Q: The target is a DUF2190 family protein.

Target sequence: MKNYIQPGDSITVPAPADVKSGDLVVVGDLFGVAQFSAKAGEDVEISTKGVFGLPKVSAQAWAVGAKVYYVAADKNISTAASGNTFIGHATEAAANPSDFGAVRLSV

Starting binder sequence: SNYYDAAYLRRIFERIVRLVRRYARRQGGARAEAYARTFIRGAKKYIEEHNYRMTLEEIQDLAQRVADIMYNMFRGVSKSEVIYEILFQ

Folding the sequences together gives this model.
């Protein structure tokens, strides 16, 4: 197929802010976890597939399979949908409170 | 787990650079060259952020990341061959 470019499990995007390896990176509705650190404006590879431990809203329990969303104002993950970017599903239960949750990315 | 020293990690980095540049040259074009530069920069920062002191598990994780990225960026990449060349060449 002549218009095939790449598999897409890892893509290159301009970093919207200073990021570190393991950070969720969101550019518009495109998202992934940074493979390496980068300064704002530098290109960075992000993984669009996988299960990652991401910071979550602390006072919120998660059930396995819950839809989870990126809250841009707080740079953490919530089950609250309104005004937030869908990023995938919880793969494990998370306590209320807890600071991190396991998220399978659904790009 | 034991740590590997700066001399060893510099050799790991040199292997990564050679692999990435070889595949980028073979593929050709501005996109491949830009990917190589971005990727080499990121791998170097990763090792530097570990202060040139990494466990075997961390080195294996880096090799896996390199293989996954190369598979996505360049044609004809075998991940197992990339991992082998990084770790054992």
């Amino acid at each position: 197929m002549k218009n095939y470019i790449q598999p897409g499990d890892s893509i290159t995007v301009p970093a919207p802010a200073d990021v570190k390896s393991g950070d969720l990176v969101v550019v518009g509705d495109l998202f992934g976890v940074a493979q390496f650190s980068a300064k704002a404006g530098e290109d960075v590879e992000i993984s669009t597939k996988g299960v990652f431990g991401l910071p979550k809203v602390s006072a919120q329990a998660w059930a396995v399979g819950a839809k989870v969303y990126y809250v841009a104002a707080d740079k953490n993950i919530s089950t609250a949908a309104s005004g937030n970017t869908f990023i995938g599903h919880a793969t494990e239960a998370a306590a209320n409170p807890s600071d991190f949750g396991a998220v399978r990315l659904s790009v | 787990s034991n740590y590997y020293d700066a001399a060893y990690l510099r050799r790991i980095f040199e292997r990564i650079v050679r692999l990435v540049r070889r595949y980028a040259r073979r593929q050709g074009g501005a996109r491949a060259e830009a990917y190589a530069r971005t990727f080499i920069r990121g791998a170097k920062k990763y090792i530097e952020e570990h202060n040139y002191r990494m466990t075997l598990e961390e080195i294996q994780d880096l090799a896996q990341r390199v293989a996954d990225i190369m598979y996505n960026m360049f044609r004809g990449v075998s991940k197992s061959e990339v991992i082998y060349e990084i770790l054992f060449q």

Every structure and every shift in binding here comes from computation, not measurement. With the starting binder as the current lead, should the edit Leu62Met be avoided?

A: Yes, predicted binding drops. Leu62, on binder helix 3, rests against target Phe36. The variant cannot be placed reliably on the target, so its contacts are unknown, but branched leucine may fit that ring better than flexible methionine.

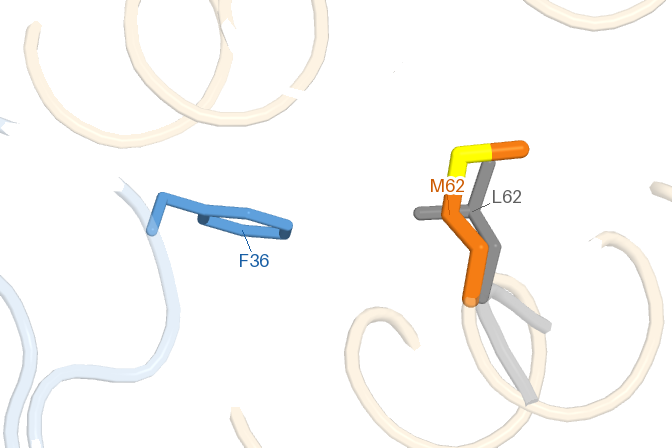
Binder edit Leu62Met beside target Phe36, with the old side chain gray, the new one orange and the target blue. Dashes in these pictures mark polar contacts in a single prediction; the discussion ignores those that don't recur across predictions.

Q: Does Arg65Ser/Asn72Tyr give stronger binding than the current lead?

A: No, modelled binding weakens sharply. On binder helix 3, Arg65 hydrogen-bonds to target Ser21 and the Gln35 backbone, and Asn72 to the target backbone at Gly8, Asp9 and Ser10. No dependable complex emerges. Losing those bonds could explain it, though neither edit can be blamed alone.

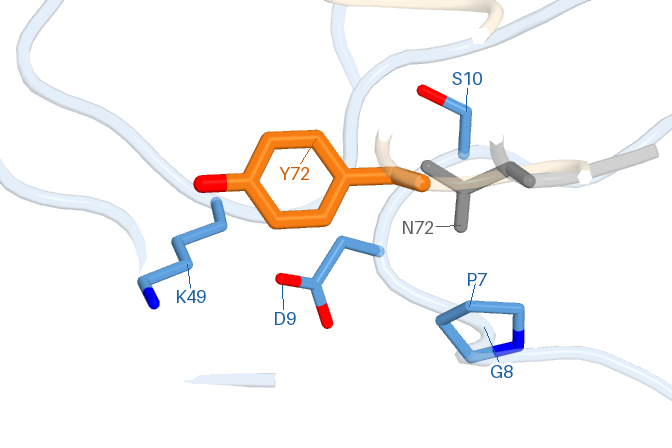
Asn72Tyr with target Pro7, Gly8, Asp9 and Ser10.

Q: Any binding benefit from Tyr71Leu?

A: None, it's a predicted liability. The binder's Tyr71, on helix 3, lies against Pro7 in a target loop. The variant's placement is uncertain, but aromatic rings stack well on proline, and leucine probably misses that fit.

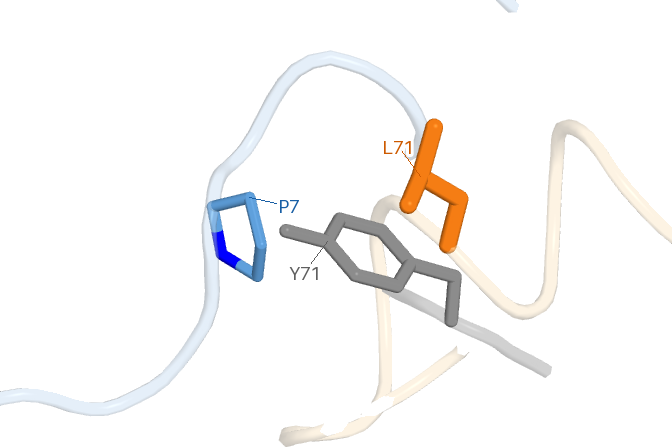
Tyr71Leu next to target Pro7.

Q: Is Arg31Tyr an edit to avoid?

A: Yes, computed binding falls steeply. Arg31, on binder helix 2, leans on target Ile5, and the variant has no trustworthy bound structure. A rigid ring may not fit where a flexible, positively charged chain does.

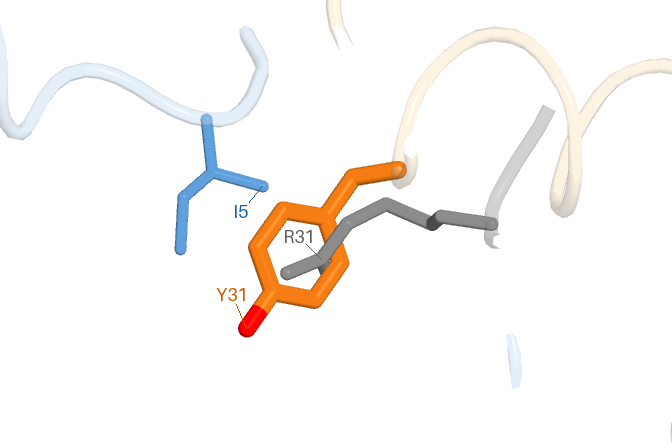
Arg31Tyr beside target Ile5.

Q: Does Ala34Arg bind more strongly than the current lead?

A: Yes, stronger binding is predicted. Ala34, on binder helix 2, has no lasting contact with the target, whereas arginine reaches Asp43 on a target strand and forms a salt bridge, the likely source of the gain. Binder Arg65 also settles against target Phe36. This variant becomes the current lead.

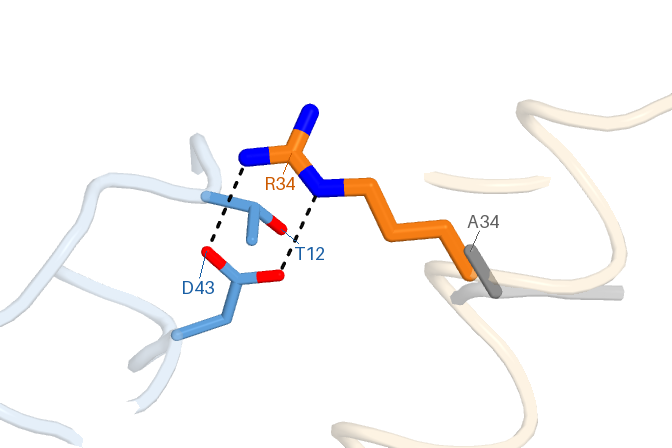
Ala34Arg with target Thr12 and Asp43.

Q: Is anything gained from Arg34Tyr?

A: No, it's expected to hurt binding. Tyrosine hydrogen-bonds to target Asp43 in place of the salt bridge, which suggests that the positive charge matters. Elsewhere, binder Ala43 gains packing with target Phe36, while binder Tyr35 and Arg65 lose theirs with target Gln6 and Phe36, respectively. Arg34 stays in the binder.

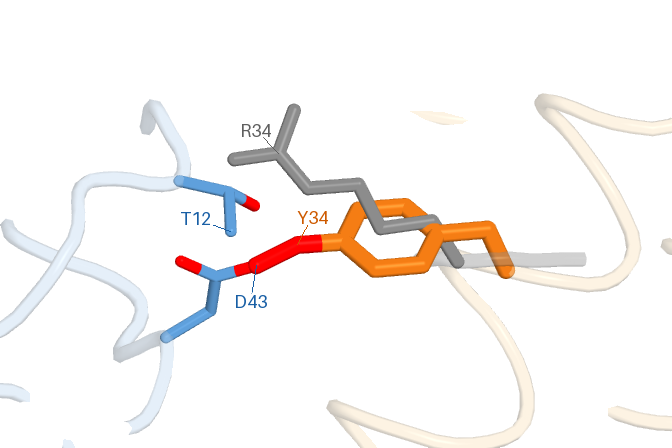
Arg34Tyr with target Thr12 and Asp43.

Q: Should Ala43Lys/Met73Asn be avoided?

A: Yes, predicted binding drops a long way. Binder Ala43, on helix 2, only grazes target Phe36, and binder Met73, on helix 3, lies against target Glu45. How the variant would sit is unclear. A charge crowded beside the phenyl ring may be costly, but the two effects can't be separated.

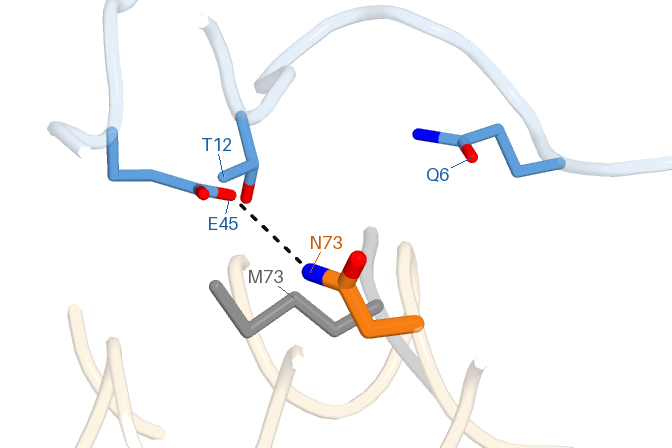
Met73Asn among target Gln6, Thr12 and Glu45.

Q: Does Thr38Lys/Tyr71Trp improve on the current lead's binding?

A: No, modelled binding is much weaker. The binder's Thr38, on helix 2, fits against target strand residues Asp43 and Glu45, and its Tyr71 against target Pro7. Both replacements are larger, so crowding is plausible, though there is no reliable structure to show it.

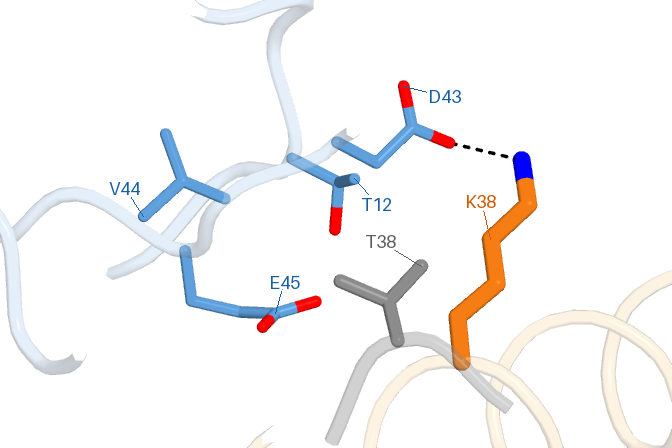
Thr38Lys with target Thr12, Asp43, Val44 and Glu45.

Q: Any benefit from Tyr46Asn/Glu49Leu?

A: None, the pair is a severe predicted liability. On binder helix 2, Tyr46 contacts target Ser21 and Phe36, and Glu49 hydrogen-bonds to target Ser37. The new contacts are unresolved, but asparagine lacks the ring and leucine's side chain cannot hydrogen-bond, so either could contribute.

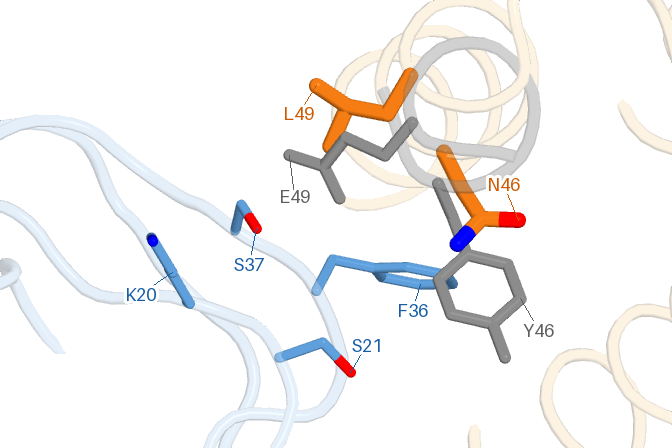
Tyr46Asn/Glu49Leu with target Lys20, Ser21, Phe36 and Ser37.

Q: Should a designer steer clear of Ala43Leu?

A: Not necessarily; it's predicted to be about neutral. Leucine makes full contact with target Phe36, which alanine only brushes. The position evidently has room for a larger nonpolar group, but the extra contact brings no clear reward, and the current lead keeps alanine.

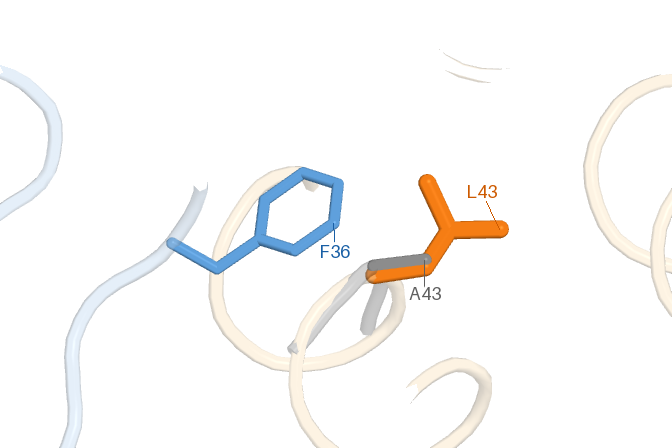
Ala43Leu beside target Phe36.

Q: Does Asn72Ser bring stronger binding than the current lead's?

A: No, computed binding weakens. Serine still touches target Asp9 and Ser10, but of the hydrogen bonds to that stretch of backbone, only a main-chain bond to target Gly8 is left. Binder positions 71 and 72 both lose target Pro7. Asparagine's longer amide probably secures this segment.

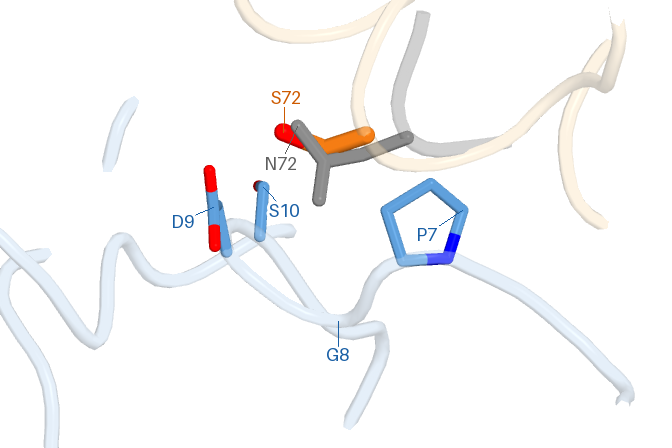
Asn72Ser with target Pro7, Gly8, Asp9 and Ser10.

Q: Does binding benefit from Arg31Lys?

A: No benefit and no real harm is predicted. Lysine has a fainter contact with target Ile5 than arginine does. Binder Met73 picks up target Ile11, while binder Tyr35 loses packing with target Gln6 and Thr12. Either flexible, positive side chain seems acceptable, and arginine stays.

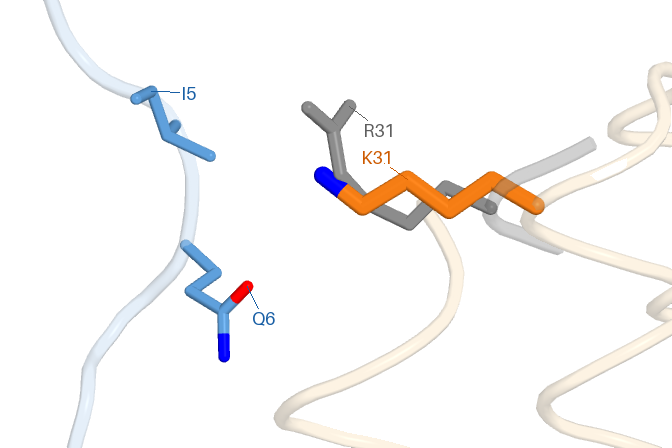
Arg31Lys near target Ile5 and Gln6.

Q: Is Tyr46Phe/Arg65Val best avoided?

A: Yes, modelled binding declines. Phenylalanine keeps tyrosine's contacts with target Ser21 and Phe36. Valine also keeps target Phe36, but gives up arginine's hydrogen bonds to target Ser21 and the Gln35 backbone. That loss is a plausible cause, although the edits aren't isolated.

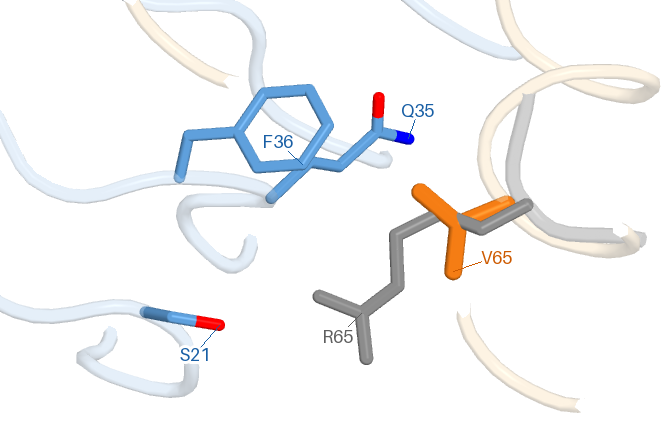
Arg65Val with target Ser21, Gln35 and Phe36.

Q: Does Ile69Arg/Tyr71Phe bind more tightly than the current lead?

A: No, binding is expected to be far weaker. Binder Ile69, on helix 3, sits against target Gln35 and Phe36, and binder Tyr71 against target Pro7. The variant finds no convincing position. Arginine may be too long here, or the tyrosine hydroxyl may matter.

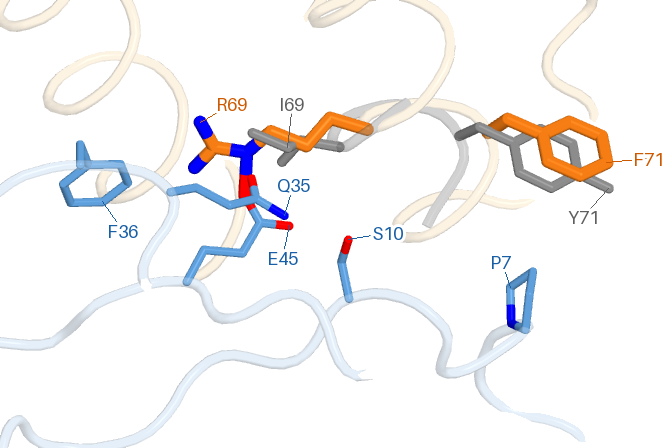
Ile69Arg/Tyr71Phe with target Pro7, Ser10, Gln35, Phe36 and Glu45.

Q: Any binding benefit from Phe39Leu/Met73His?

A: Yes, a predicted benefit. Phe39, on binder helix 2, contacts target Phe36 and hydrogen-bonds through its backbone to target Glu45; leucine just skims the ring. Histidine keeps methionine's packing with target Glu45 and adds a hydrogen bond to it, so it may suit the carboxylate better, though neither edit can take sole credit. Binder Thr38 gains packing with target Thr12, and binder Tyr35 loses it with target Gln6. Both edits join the current lead.

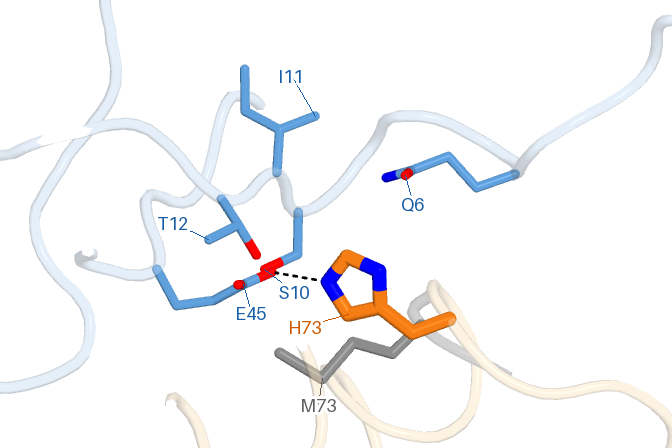
Met73His among target Gln6, Ser10, Ile11, Thr12 and Glu45.

Q: Should Tyr35Leu/Lys45Gln be avoided?

A: Yes, computed binding drops. Both sit on binder helix 2. Leucine trades tyrosine's hydrogen bond to target Gln6 and contact with target Thr12 for packing against target Glu45. Glutamine loses lysine's salt bridge to target Glu42 and scarcely reaches target Ser37. Binder Arg31 and Thr38 shed contacts too, and new hydrogen bonds from binder Asn72 and His73 apparently don't compensate.

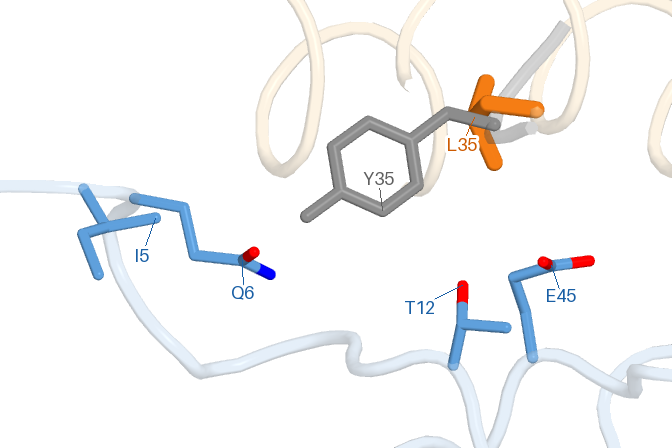
Tyr35Leu with target Ile5, Gln6, Thr12 and Glu45.

Q: Does Glu49Ser strengthen binding over the current lead?

A: No, predicted binding weakens. Glutamate hydrogen-bonds to Ser37 in a target loop, while the binder's new serine holds no steady contact, probably because it is too short.

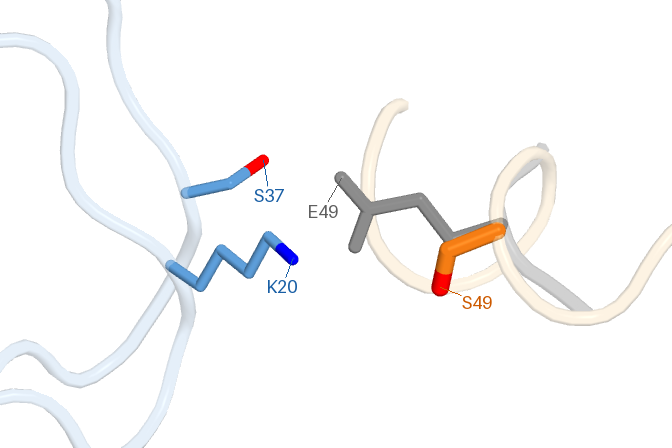
Glu49Ser near target Lys20 and Ser37.

Q: Is there any advantage in Arg65Trp?

A: None, it's a major modelled liability. Tryptophan hydrogen-bonds to target Gln35 and lies against it and Phe36, but arginine's bonds to target Ser21 and the Gln35 backbone disappear. Binder Tyr46 and Leu62 also lose target Phe36, and binder Ile69 loses target Gln35, suggesting that the bulky ring displaces its neighbours.

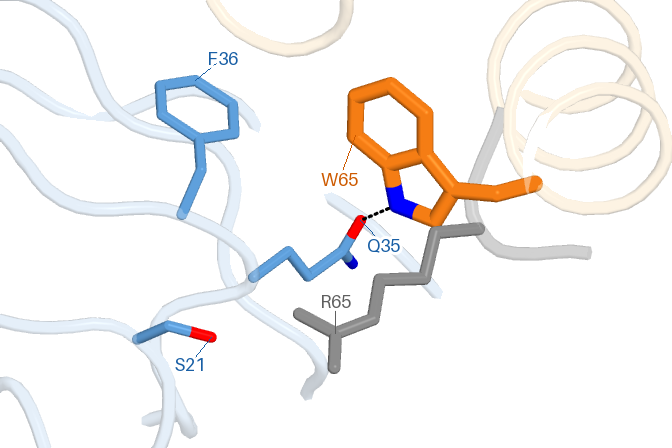
Arg65Trp with target Ser21, Gln35 and Phe36.

Q: Should Ile69Thr be avoided?

A: No, it boosts predicted binding. Isoleucine contacts target Gln35, Phe36 and Glu45, and threonine keeps only the last. Binder Leu39 now meets target Phe36 and bonds through its backbone to target Glu45, and binder Tyr35 regains packing with target Gln6. Binder Thr38 loses some packing, and binder Asn72 its bond to the target Ser10 backbone. A smaller, polar residue may let its neighbours seat better around the carboxylate. This variant becomes the current lead.

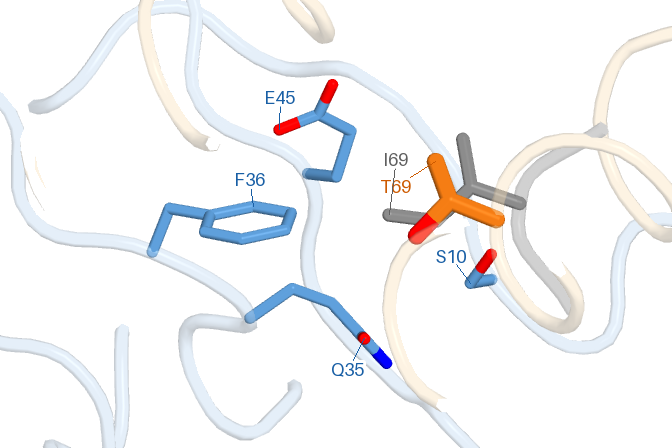
Ile69Thr with target Ser10, Gln35, Phe36 and Glu45.

Q: Which variant is best overall?

A: The one carrying Ala34Arg/Phe39Leu/Ile69Thr/Met73His. It is predicted to bind far better than the starting binder, and its interface is modelled with confidence.

Its sequence: SNYYDAAYLRRIFERIVRLVRRYARRQGGARAERYARTLIRGAKKYIEEHNYRMTLEEIQDLAQRVADTMYNHFRGVSKSEVIYEILFQ

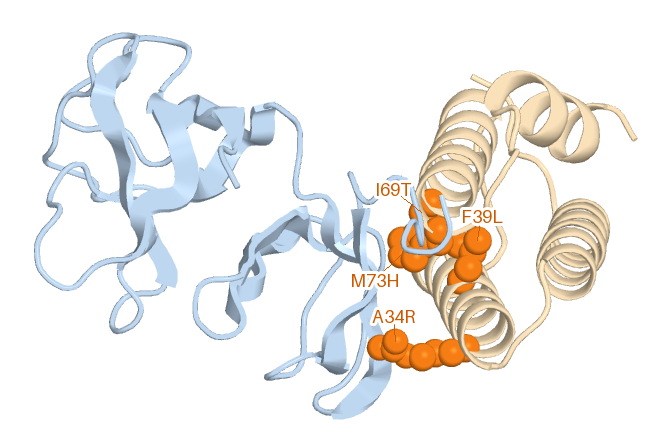
The whole final complex, with the target pale blue, the binder pale orange and the side chains that differ from the start as orange spheres.

Q: What does this target want from a binder?

A: The predictions favor positive side chains on binder helix 2 facing the target's acidic strand: Arg34 for target Asp43, and Arg41 and Lys45 for target Glu42. They favor surrounding target Phe36 with binder Leu39, Tyr46, Leu62 and Arg65, that arginine also hydrogen-bonding to target Ser21 and the Gln35 backbone.

Near target Glu45, they favor a small, polar Thr69 in the binder, plus His73, which arrives together with Leu39 and hydrogen-bonds to target Thr12 in the final complex. Along the target's N-terminal stretch, they favor binder arginine or lysine at position 31 beside target Ile5, binder Tyr35 at target Gln6, binder Tyr71 on target Pro7, and binder Asn72 against the backbone that follows. Binder position 49 appears to need glutamate's reach to target Ser37.

They weigh against bulky rings at binder positions 31 and 65, losing the charge at 34, shortening 49 or 72 to serine, methionine at 62 and leucine at 71. Long positive side chains at binder positions 38, 43 and 69 are also suspect, though that evidence comes only from paired edits.